Designing a minibinder for a DUF2283 domain-containing protein

The target is a DUF2283 domain-containing protein, or possibly one domain of it: MAEVIDILSLVPHSLNLRSNHLWLDYDDEADVLYISLRKPQRASDSEMEGRFIYHYDGNELVGVTVLHAKSSAGEDAA

The starting design is an 89-residue minibinder: DIIIFYSDGKKYIVDLEVEKVGGRVFATLTLYRISKNSVERLTIEIEAPSKDIDFVRELVIMATLEVFGNSVSEKRLRREISKIFKAVQ

Predicted starting complex, target first:
């Protein structure tokens, strides 16, 4: 099970060759963490896997929306 | 605020600025990995409600550990980052 920290570890690695900037925006009311790999994202497609929504422009990952960001962090950790 | 680690012939810099404005907290984390032949830089900007500043602190720590890995001491990193966040509150 991926935690928020696991997703963050994949994002910088996948972007070392193309991007050197990330934007994280936490929405407390929804308990959602928005991660942008590019602004504007201009996503053409999105795919949900569990509590993660991956946003793509073609085959390029441009953002991740993390649902239950704060409330689920301890649930998946050892 | 600047935190510097040396490991395996490389210099690792954590440049962190934290500010509370209008009920929100803003953290700008710039990470550098400096070797003989290159400088790698990653900037991470984090925004959240001020009441969630502890979550922002944990995001800063987790992001730094994921980018730098075992090249930086987690114990020292947590201590230094916590000091910076306490000074904002």
């Amino acid at each position: 099970m991926a935690e928020v920290i696991d997703i963050l570890s994949l994002v910088p690695h996948s972007l070392n060759l193309r991007s050197n900037h990330l934007w994280l925006d936490y929405d407390d009311e929804a308990d959602v963490l928005y991660i942008s790999l590019r602004k504007p994202q201009r996503a053409s497609d999105s795919e949900m896997e569990g509590r993660f929504i991956y946003h793509y422009d073609g085959n390029e990952l441009v953002g991740v929306t993390v649902l239950h960001a704060k409330s689920s962090a301890g649930e998946d950790a050892a | 605020d600047i935190i510097i680690f040396y490991s395996d012939g490389k210099k690792y810099i954590v440049d962190l600025e934290v500010e509370k404005v209008g009920g929100r907290v803003f953290a700008t984390l710039t990470l550098y990995r400096i070797s003989k032949n290159s400088v790698e830089r990653l900037t991470i900007e984090i925004e959240a409600p001020s009441k969630d500043i502890d979550f922002v602190r944990e995001l800063v720590i987790m992001a730094t550990l994921e980018v730098f890995g075992n090249s930086v001491s987690e114990k020292r990193l947590r201590r230094e980052i916590s000091k910076i966040f306490k000074a904002v509150q």

The binder's fourth strand pairs with the target strand running from His21 to Tyr26, and binder Ile44 and Ile46 rest against the target's leucines there. From the binder's first helix, Phe55, Leu59 and Met62 reach target Tyr26, Leu33 and Ile5, respectively. Every structure and binding outcome here is predicted by computation, and none has been measured. All mutations are in the binder, and each is made on the best design so far.

1. What does Ala48Thr/Met62Asp do? The design is expected to be a weaker binder and is set aside. Thr48, on the pairing strand, still meets target Tyr26, and Asp62, on the helix, still meets target Ile5, but binder Phe55 loses target Ala69. A charge beside greasy Ile5 may be costly, though threonine's extra bulk could also matter.

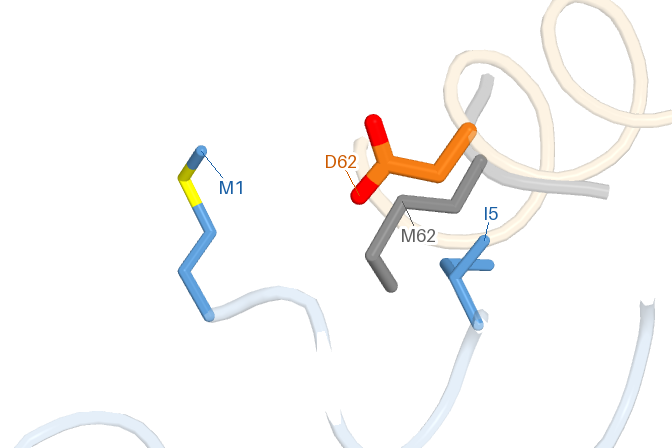
Met62Asp with target Met1 and Ile5; in the close-ups, old side chains are gray, new ones orange and target residues blue. Here and below, any dashes link polar atoms that lie close in one sampled model; the discussion ignores those that don't recur across predictions.

2. How does Arg41His/Glu66Tyr/Val67Ala fare? It ranks about level, so the starting design stays. On the strand, His41 hydrogen-bonds to target Asn20, which arginine only grazed. On the helix, Tyr66 keeps target Ser9, adds His13 and bonds to the Leu8 backbone, while Ala67 gives up a faint touch on target Pro12. The added contacts bring no evident net gain.

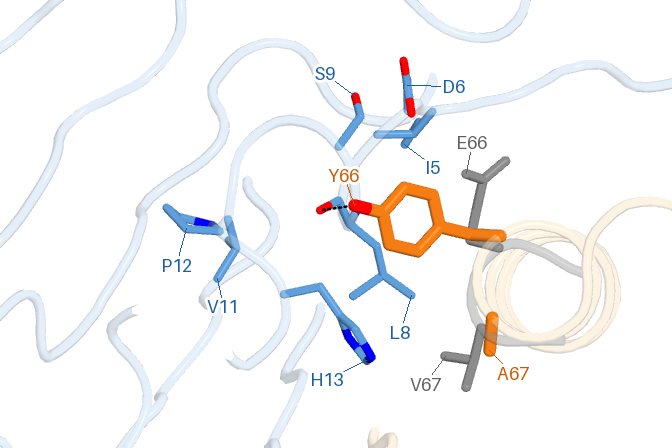
Glu66Tyr and Val67Ala with target Ile5, Leu8, Ser9, Pro12 and His13.

3. What about Arg24Ala/Glu47Asp/Asp52Gly? The set is predicted to be tolerated, without improving on the start. Salt bridges disappear between binder Arg24 and target Asp25, binder Asp52 and target Lys70, and binder Lys51 and target Asp28. Asp47 keeps the strand pairing and still holds a negative charge near target Asp25. Perhaps these bridges are worth little, or removing Asp52's repulsion with target Asp28 offsets them.

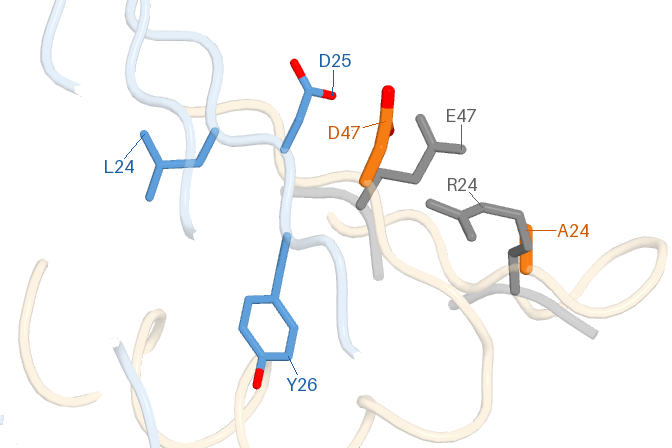
Glu47Asp and Arg24Ala with target Leu24, Asp25 and Tyr26.

4. Does Lys51Thr/Met62Tyr change the picture? The ranking hardly moves, and neither mutation is kept. Thr51, in the loop after the strand, cannot make lysine's salt bridge to target Asp28. Tyr62 covers target Ile5 and also reaches Met1, suggesting that this helix position has room for a large, uncharged side chain.

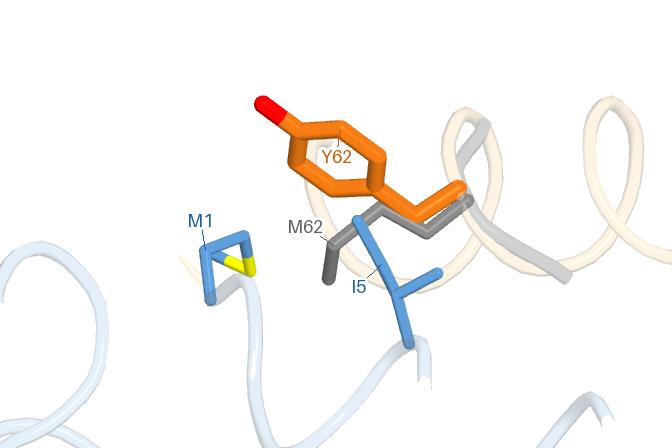
Met62Tyr with target Met1 and Ile5.

5. What follows from Glu47Ser/Glu58His/Glu66Ala? This design ranks higher and becomes the best so far, carrying all three mutations forward. Ser47 hydrogen-bonds to target Asp25, where glutamate had set like charges side by side. Glu58 had no lasting contact, whereas His58 lies against target Asp76 and Ala77 and bonds to the Asp76 backbone. Ala66 trades target Ser9 for Leu8, and binder Arg24 loses its bridge to Asp25. Shedding negative charge plausibly suits this acidic target, but no single mutation can take the credit.

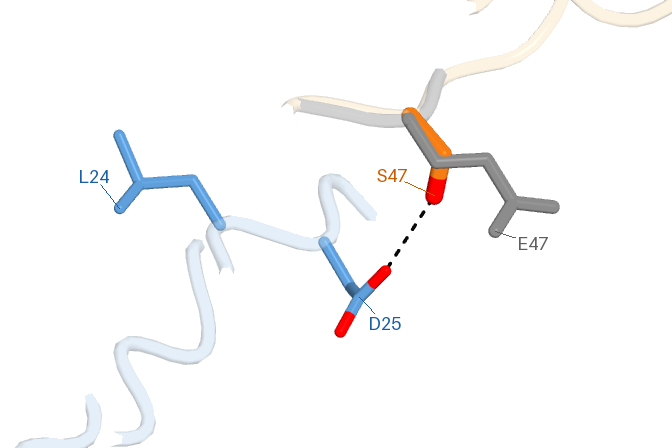
Glu47Ser with target Leu24 and Asp25.

6. Where does Ile44Leu/Met62Lys/Ala63Asp lead? It is predicted to be severely damaging and is dropped. No reliable complex emerges, so the new contacts are unknown. Previously, Ile44 lay against target Leu22 and Leu24, Met62 against Ile5, and Ala63 just brushed Leu8. Two charges on a helix facing hydrophobic residues seem likelier culprits than the conservative strand mutation.

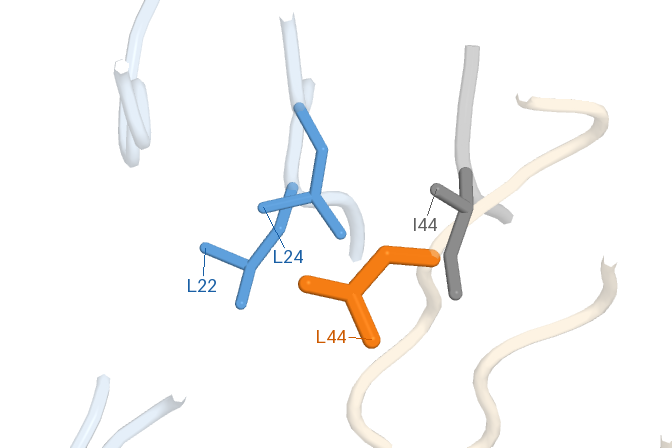
Ile44Leu with target Leu22 and Leu24.

7. What is the effect of Arg41Lys/Pro49Tyr? The pair is computed to be unfavorable and is not kept. Lys41, like arginine, only skims the target. Pro49 rested on target Asp28, while Tyr49, with a backbone NH that proline lacks, bonds to the target's Tyr26 backbone. However, binder Lys51 loses its bridge to Asp28, Asp52 leaves Tyr26 and His58 leaves Ala77. The proline may help shape the end of the strand.

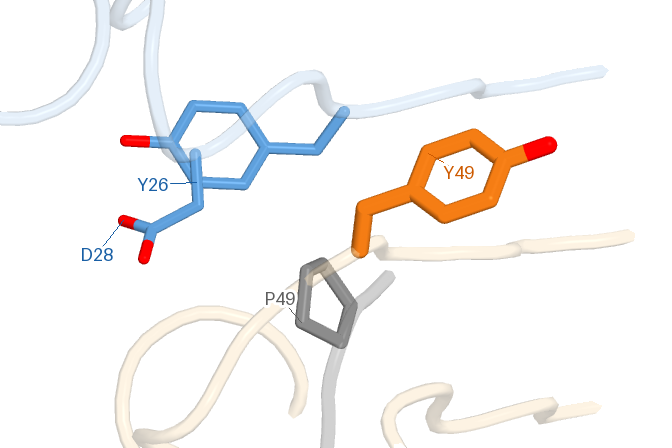
Pro49Tyr with target Tyr26 and Asp28.

8. How does Asp52Val/Asp54Trp compare? It is expected to bind about as well, and the best design so far stands. Val52 keeps the loop's contact with target Tyr26, shedding both the attraction to Lys70 and the repulsion from Asp28, which may roughly cancel. On the helix, Trp54 settles against target Lys70 and Glu75, where aspartate only grazed Ala77, but binder His58 slips off Ala77.

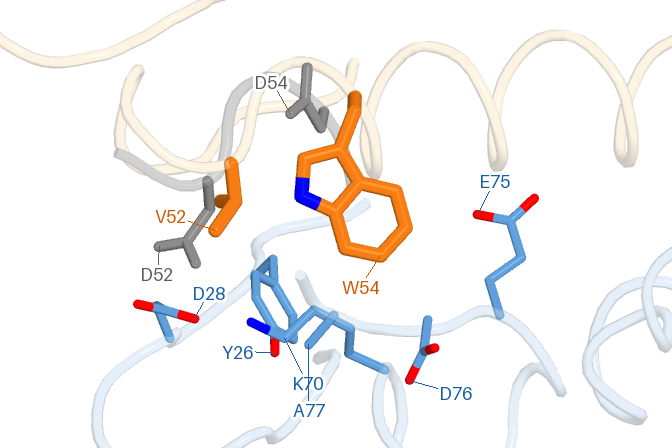
Asp52Val and Asp54Trp with target Tyr26, Asp28, Lys70, Glu75 and Ala77.

9. What happens with Ala48Lys/Lys51Tyr? The design ranks far lower and is discarded. Alanine sat against the ring of target Tyr26, but Lys48 lies against Asp25 instead, and binder Asp52 loses Tyr26 too. Tyr51 forfeits the salt bridge to target Asp28. Since design 4 lost that bridge without evident harm, suspicion leans toward the long, charged side chain at 48.

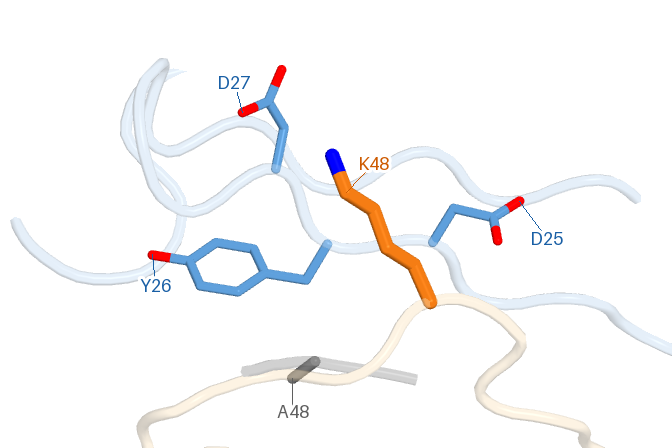
Ala48Lys with target Asp25, Tyr26 and Asp27, the old binder overlaid on the new pose.

10. And Ile46Asn/Leu59Lys? A much weaker binder is expected, with no trustworthy placement on the target, so both mutations are left behind. Ile46 on the strand had contacted target Leu24, and Leu59 on the helix target Leu33. Burying an amide or a charge against leucines would cost hydration with little in return, so either could be responsible.

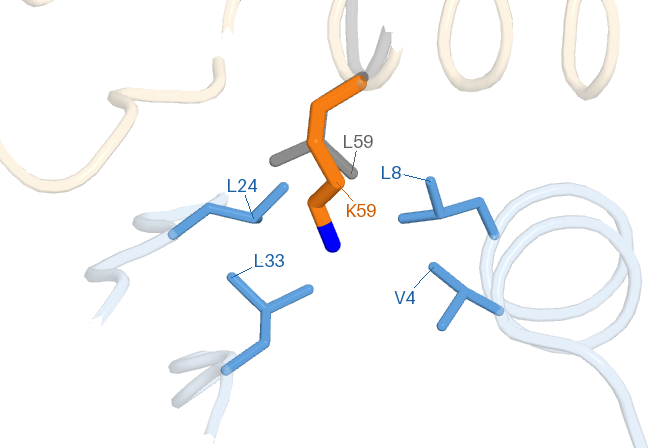
Leu59Lys overlaid on the earlier design's pose, with target Val4, Leu8, Leu24 and Leu33.

11. How is Glu45Arg/Ala63Asp received? It is computed to be highly unfavorable, yields no dependable pose and is not adopted. Glu45, midway along the pairing strand, had hydrogen-bonded to target His21 and lain along Trp23, and arginine reverses its charge. Asp63 again puts a carboxylate near target Leu8, as in design 6, so that mutation alone might account for the result.

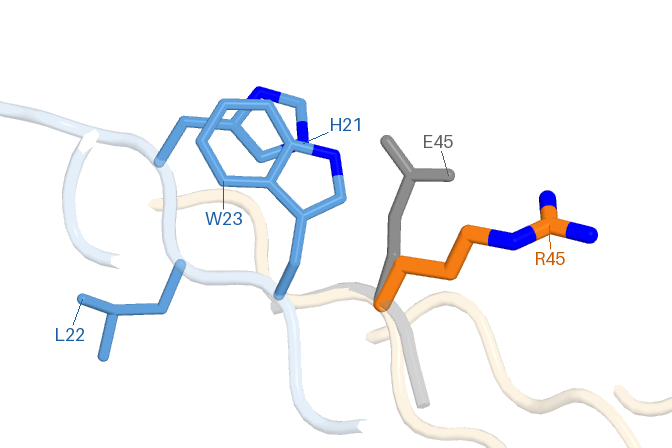
Glu45Arg overlaid on the earlier design's pose, with target His21, Leu22 and Trp23.

12. What comes of Leu42Ser/Leu59Phe? The ranking falls sharply, and the best design so far is unchanged. Small Ser42 loses most of leucine's contact with target Asn20 and His21. Phe59 meets target Leu8 and Leu24 in place of Leu33, and the binder shifts, with its Phe55 leaving target Ala69 and its His58 leaving Ala77. Position 59 may need leucine's shape as well as its greasiness, though the serine could share the blame.

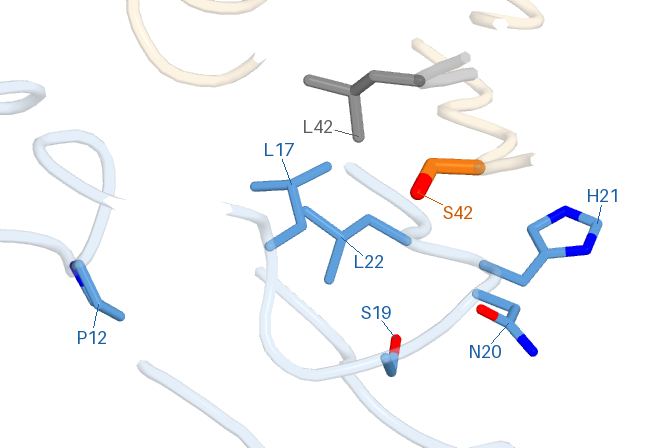
Leu42Ser with target Pro12, Leu17, Asn20, His21 and Leu22.

13. What does Glu45Met/Arg57Thr/Leu59Arg bring? The combination is predicted to be very damaging and goes no further. Without a credible complex, only the old contacts can guide us. Methionine cannot reproduce Glu45's bond to target His21, and Arg57 had only a marginal contact with target Ala78. Arg59, like Lys59 before it, brings a charge to the spot facing target Leu33, a probable liability.

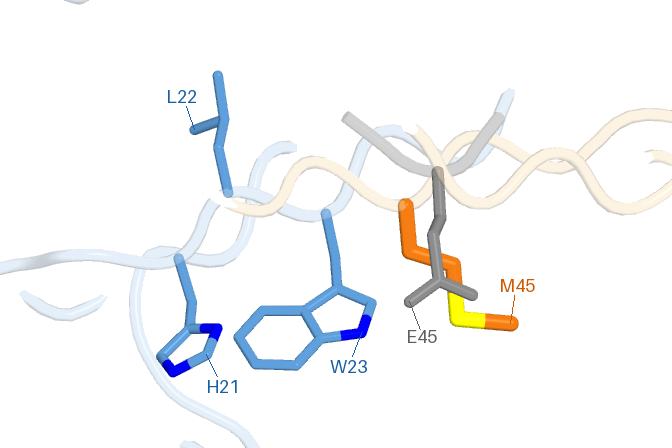
Glu45Met with target His21, Leu22 and Trp23.

14. How do things stand with Lys51Arg/Asp54Asn? This is expected to be a stronger binder, and it takes over as the best design so far. Arg51 preserves the loop's salt bridge to target Asp28. Asp54 had scarcely reached target Ala77, whereas Asn54 sits against Ala78 and hydrogen-bonds to its backbone. A neutral amide may suit the target's C-terminus better than a carboxylate, but the two mutations are not tested separately.

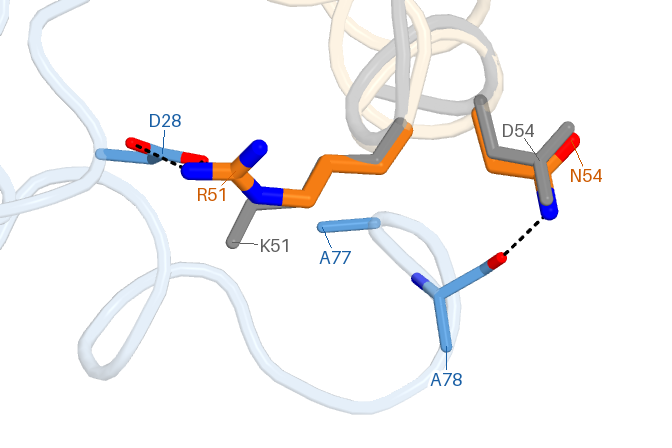
Asp54Asn and Lys51Arg with target Asp28, Ala77 and Ala78.

15. What results from Leu42Lys/Ala48Tyr/Phe55Tyr? It ranks lower and is passed over. Lys42 only skims the target loop around Asn20. Tyr48 reaches target Tyr26 and Leu33, while Tyr55 holds none of phenylalanine's contacts with target Tyr26, Ala69, Lys70 and Ala77. The pose moves, parting binder Ile46 from target Leu24 and binder Ser47's side chain from its bond to Asp25. The ring at 48 may crowd this region, or the hydroxyl at 55 may fit poorly.

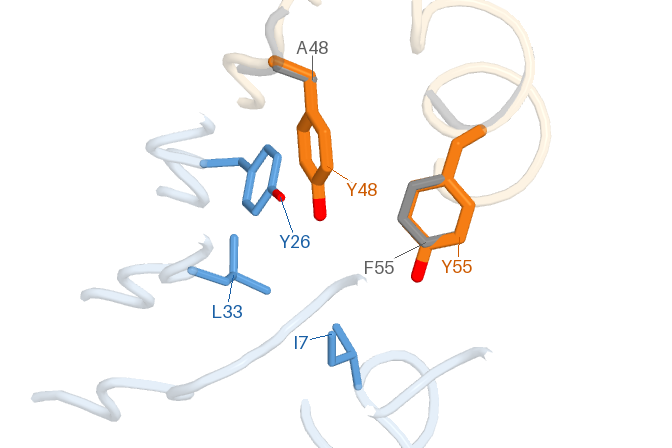
Phe55Tyr and Ala48Tyr with target Ile7, Tyr26 and Leu33, the old binder overlaid on the new pose.

16. Does Ile44Leu/Ile46Val make a difference? The pair is predicted to be tolerated, with no advantage, and is not retained. Leu44 keeps target Leu22 but lets go of Leu24, which Val46 still contacts. These strand positions appear to accept similar aliphatic side chains, which points further toward the helix charges in design 6.

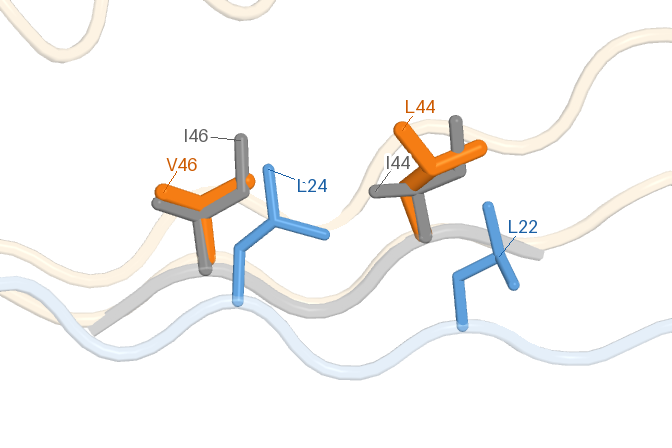
Ile44Leu and Ile46Val with target Leu22 and Leu24.

The best design overall is design 14, carrying Glu47Ser/Lys51Arg/Asp54Asn/Glu58His/Glu66Ala. It ranks far higher than the start, and its interface is modelled with confidence: DIIIFYSDGKKYIVDLEVEKVGGRVFATLTLYRISKNSVERLTIEISAPSRDINFVRHLVIMATLAVFGNSVSEKRLRREISKIFKAVQ

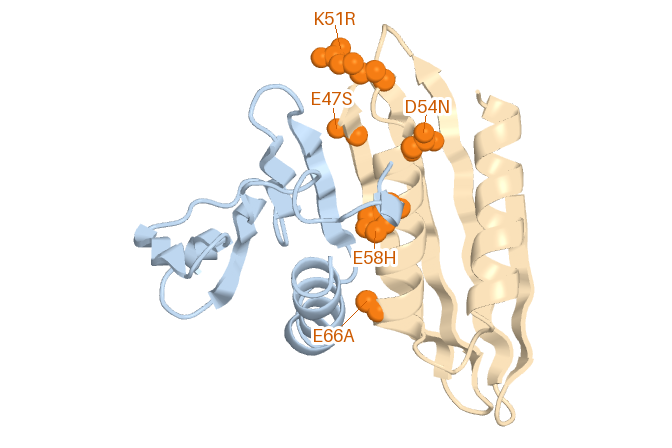
The final complex, with the target pale blue, the binder pale orange and side chains that differ from the start as orange spheres.

What does this target want from a binder? The predictions favor a strand paired with its His21 to Tyr26 stretch, with aliphatic side chains at binder positions 44 and 46 against target Leu22 and Leu24. They favor keeping Leu42, Glu45 beside target His21, a small Ala48 against target Tyr26, and Pro49. On the helix, they favor Phe55, Leu59 facing target Leu33, and methionine or tyrosine at 62 over target Ile5.

Around this core, the predicted gains come with neutral residues replacing acids: Ser47 bonding to target Asp25, Asn54 and His58 at the target's tail, and Ala66 against target Leu8, along with Arg51 at target Asp28. Binder positions 51 and 52 nonetheless appear able to give up their salt bridges. The predictions argue against charges at 59, 62 and 63, a polar residue at 46, anything larger than alanine at 48 and an aromatic ring at 59. Because mutations always came in groups, each of these preferences remains an inference.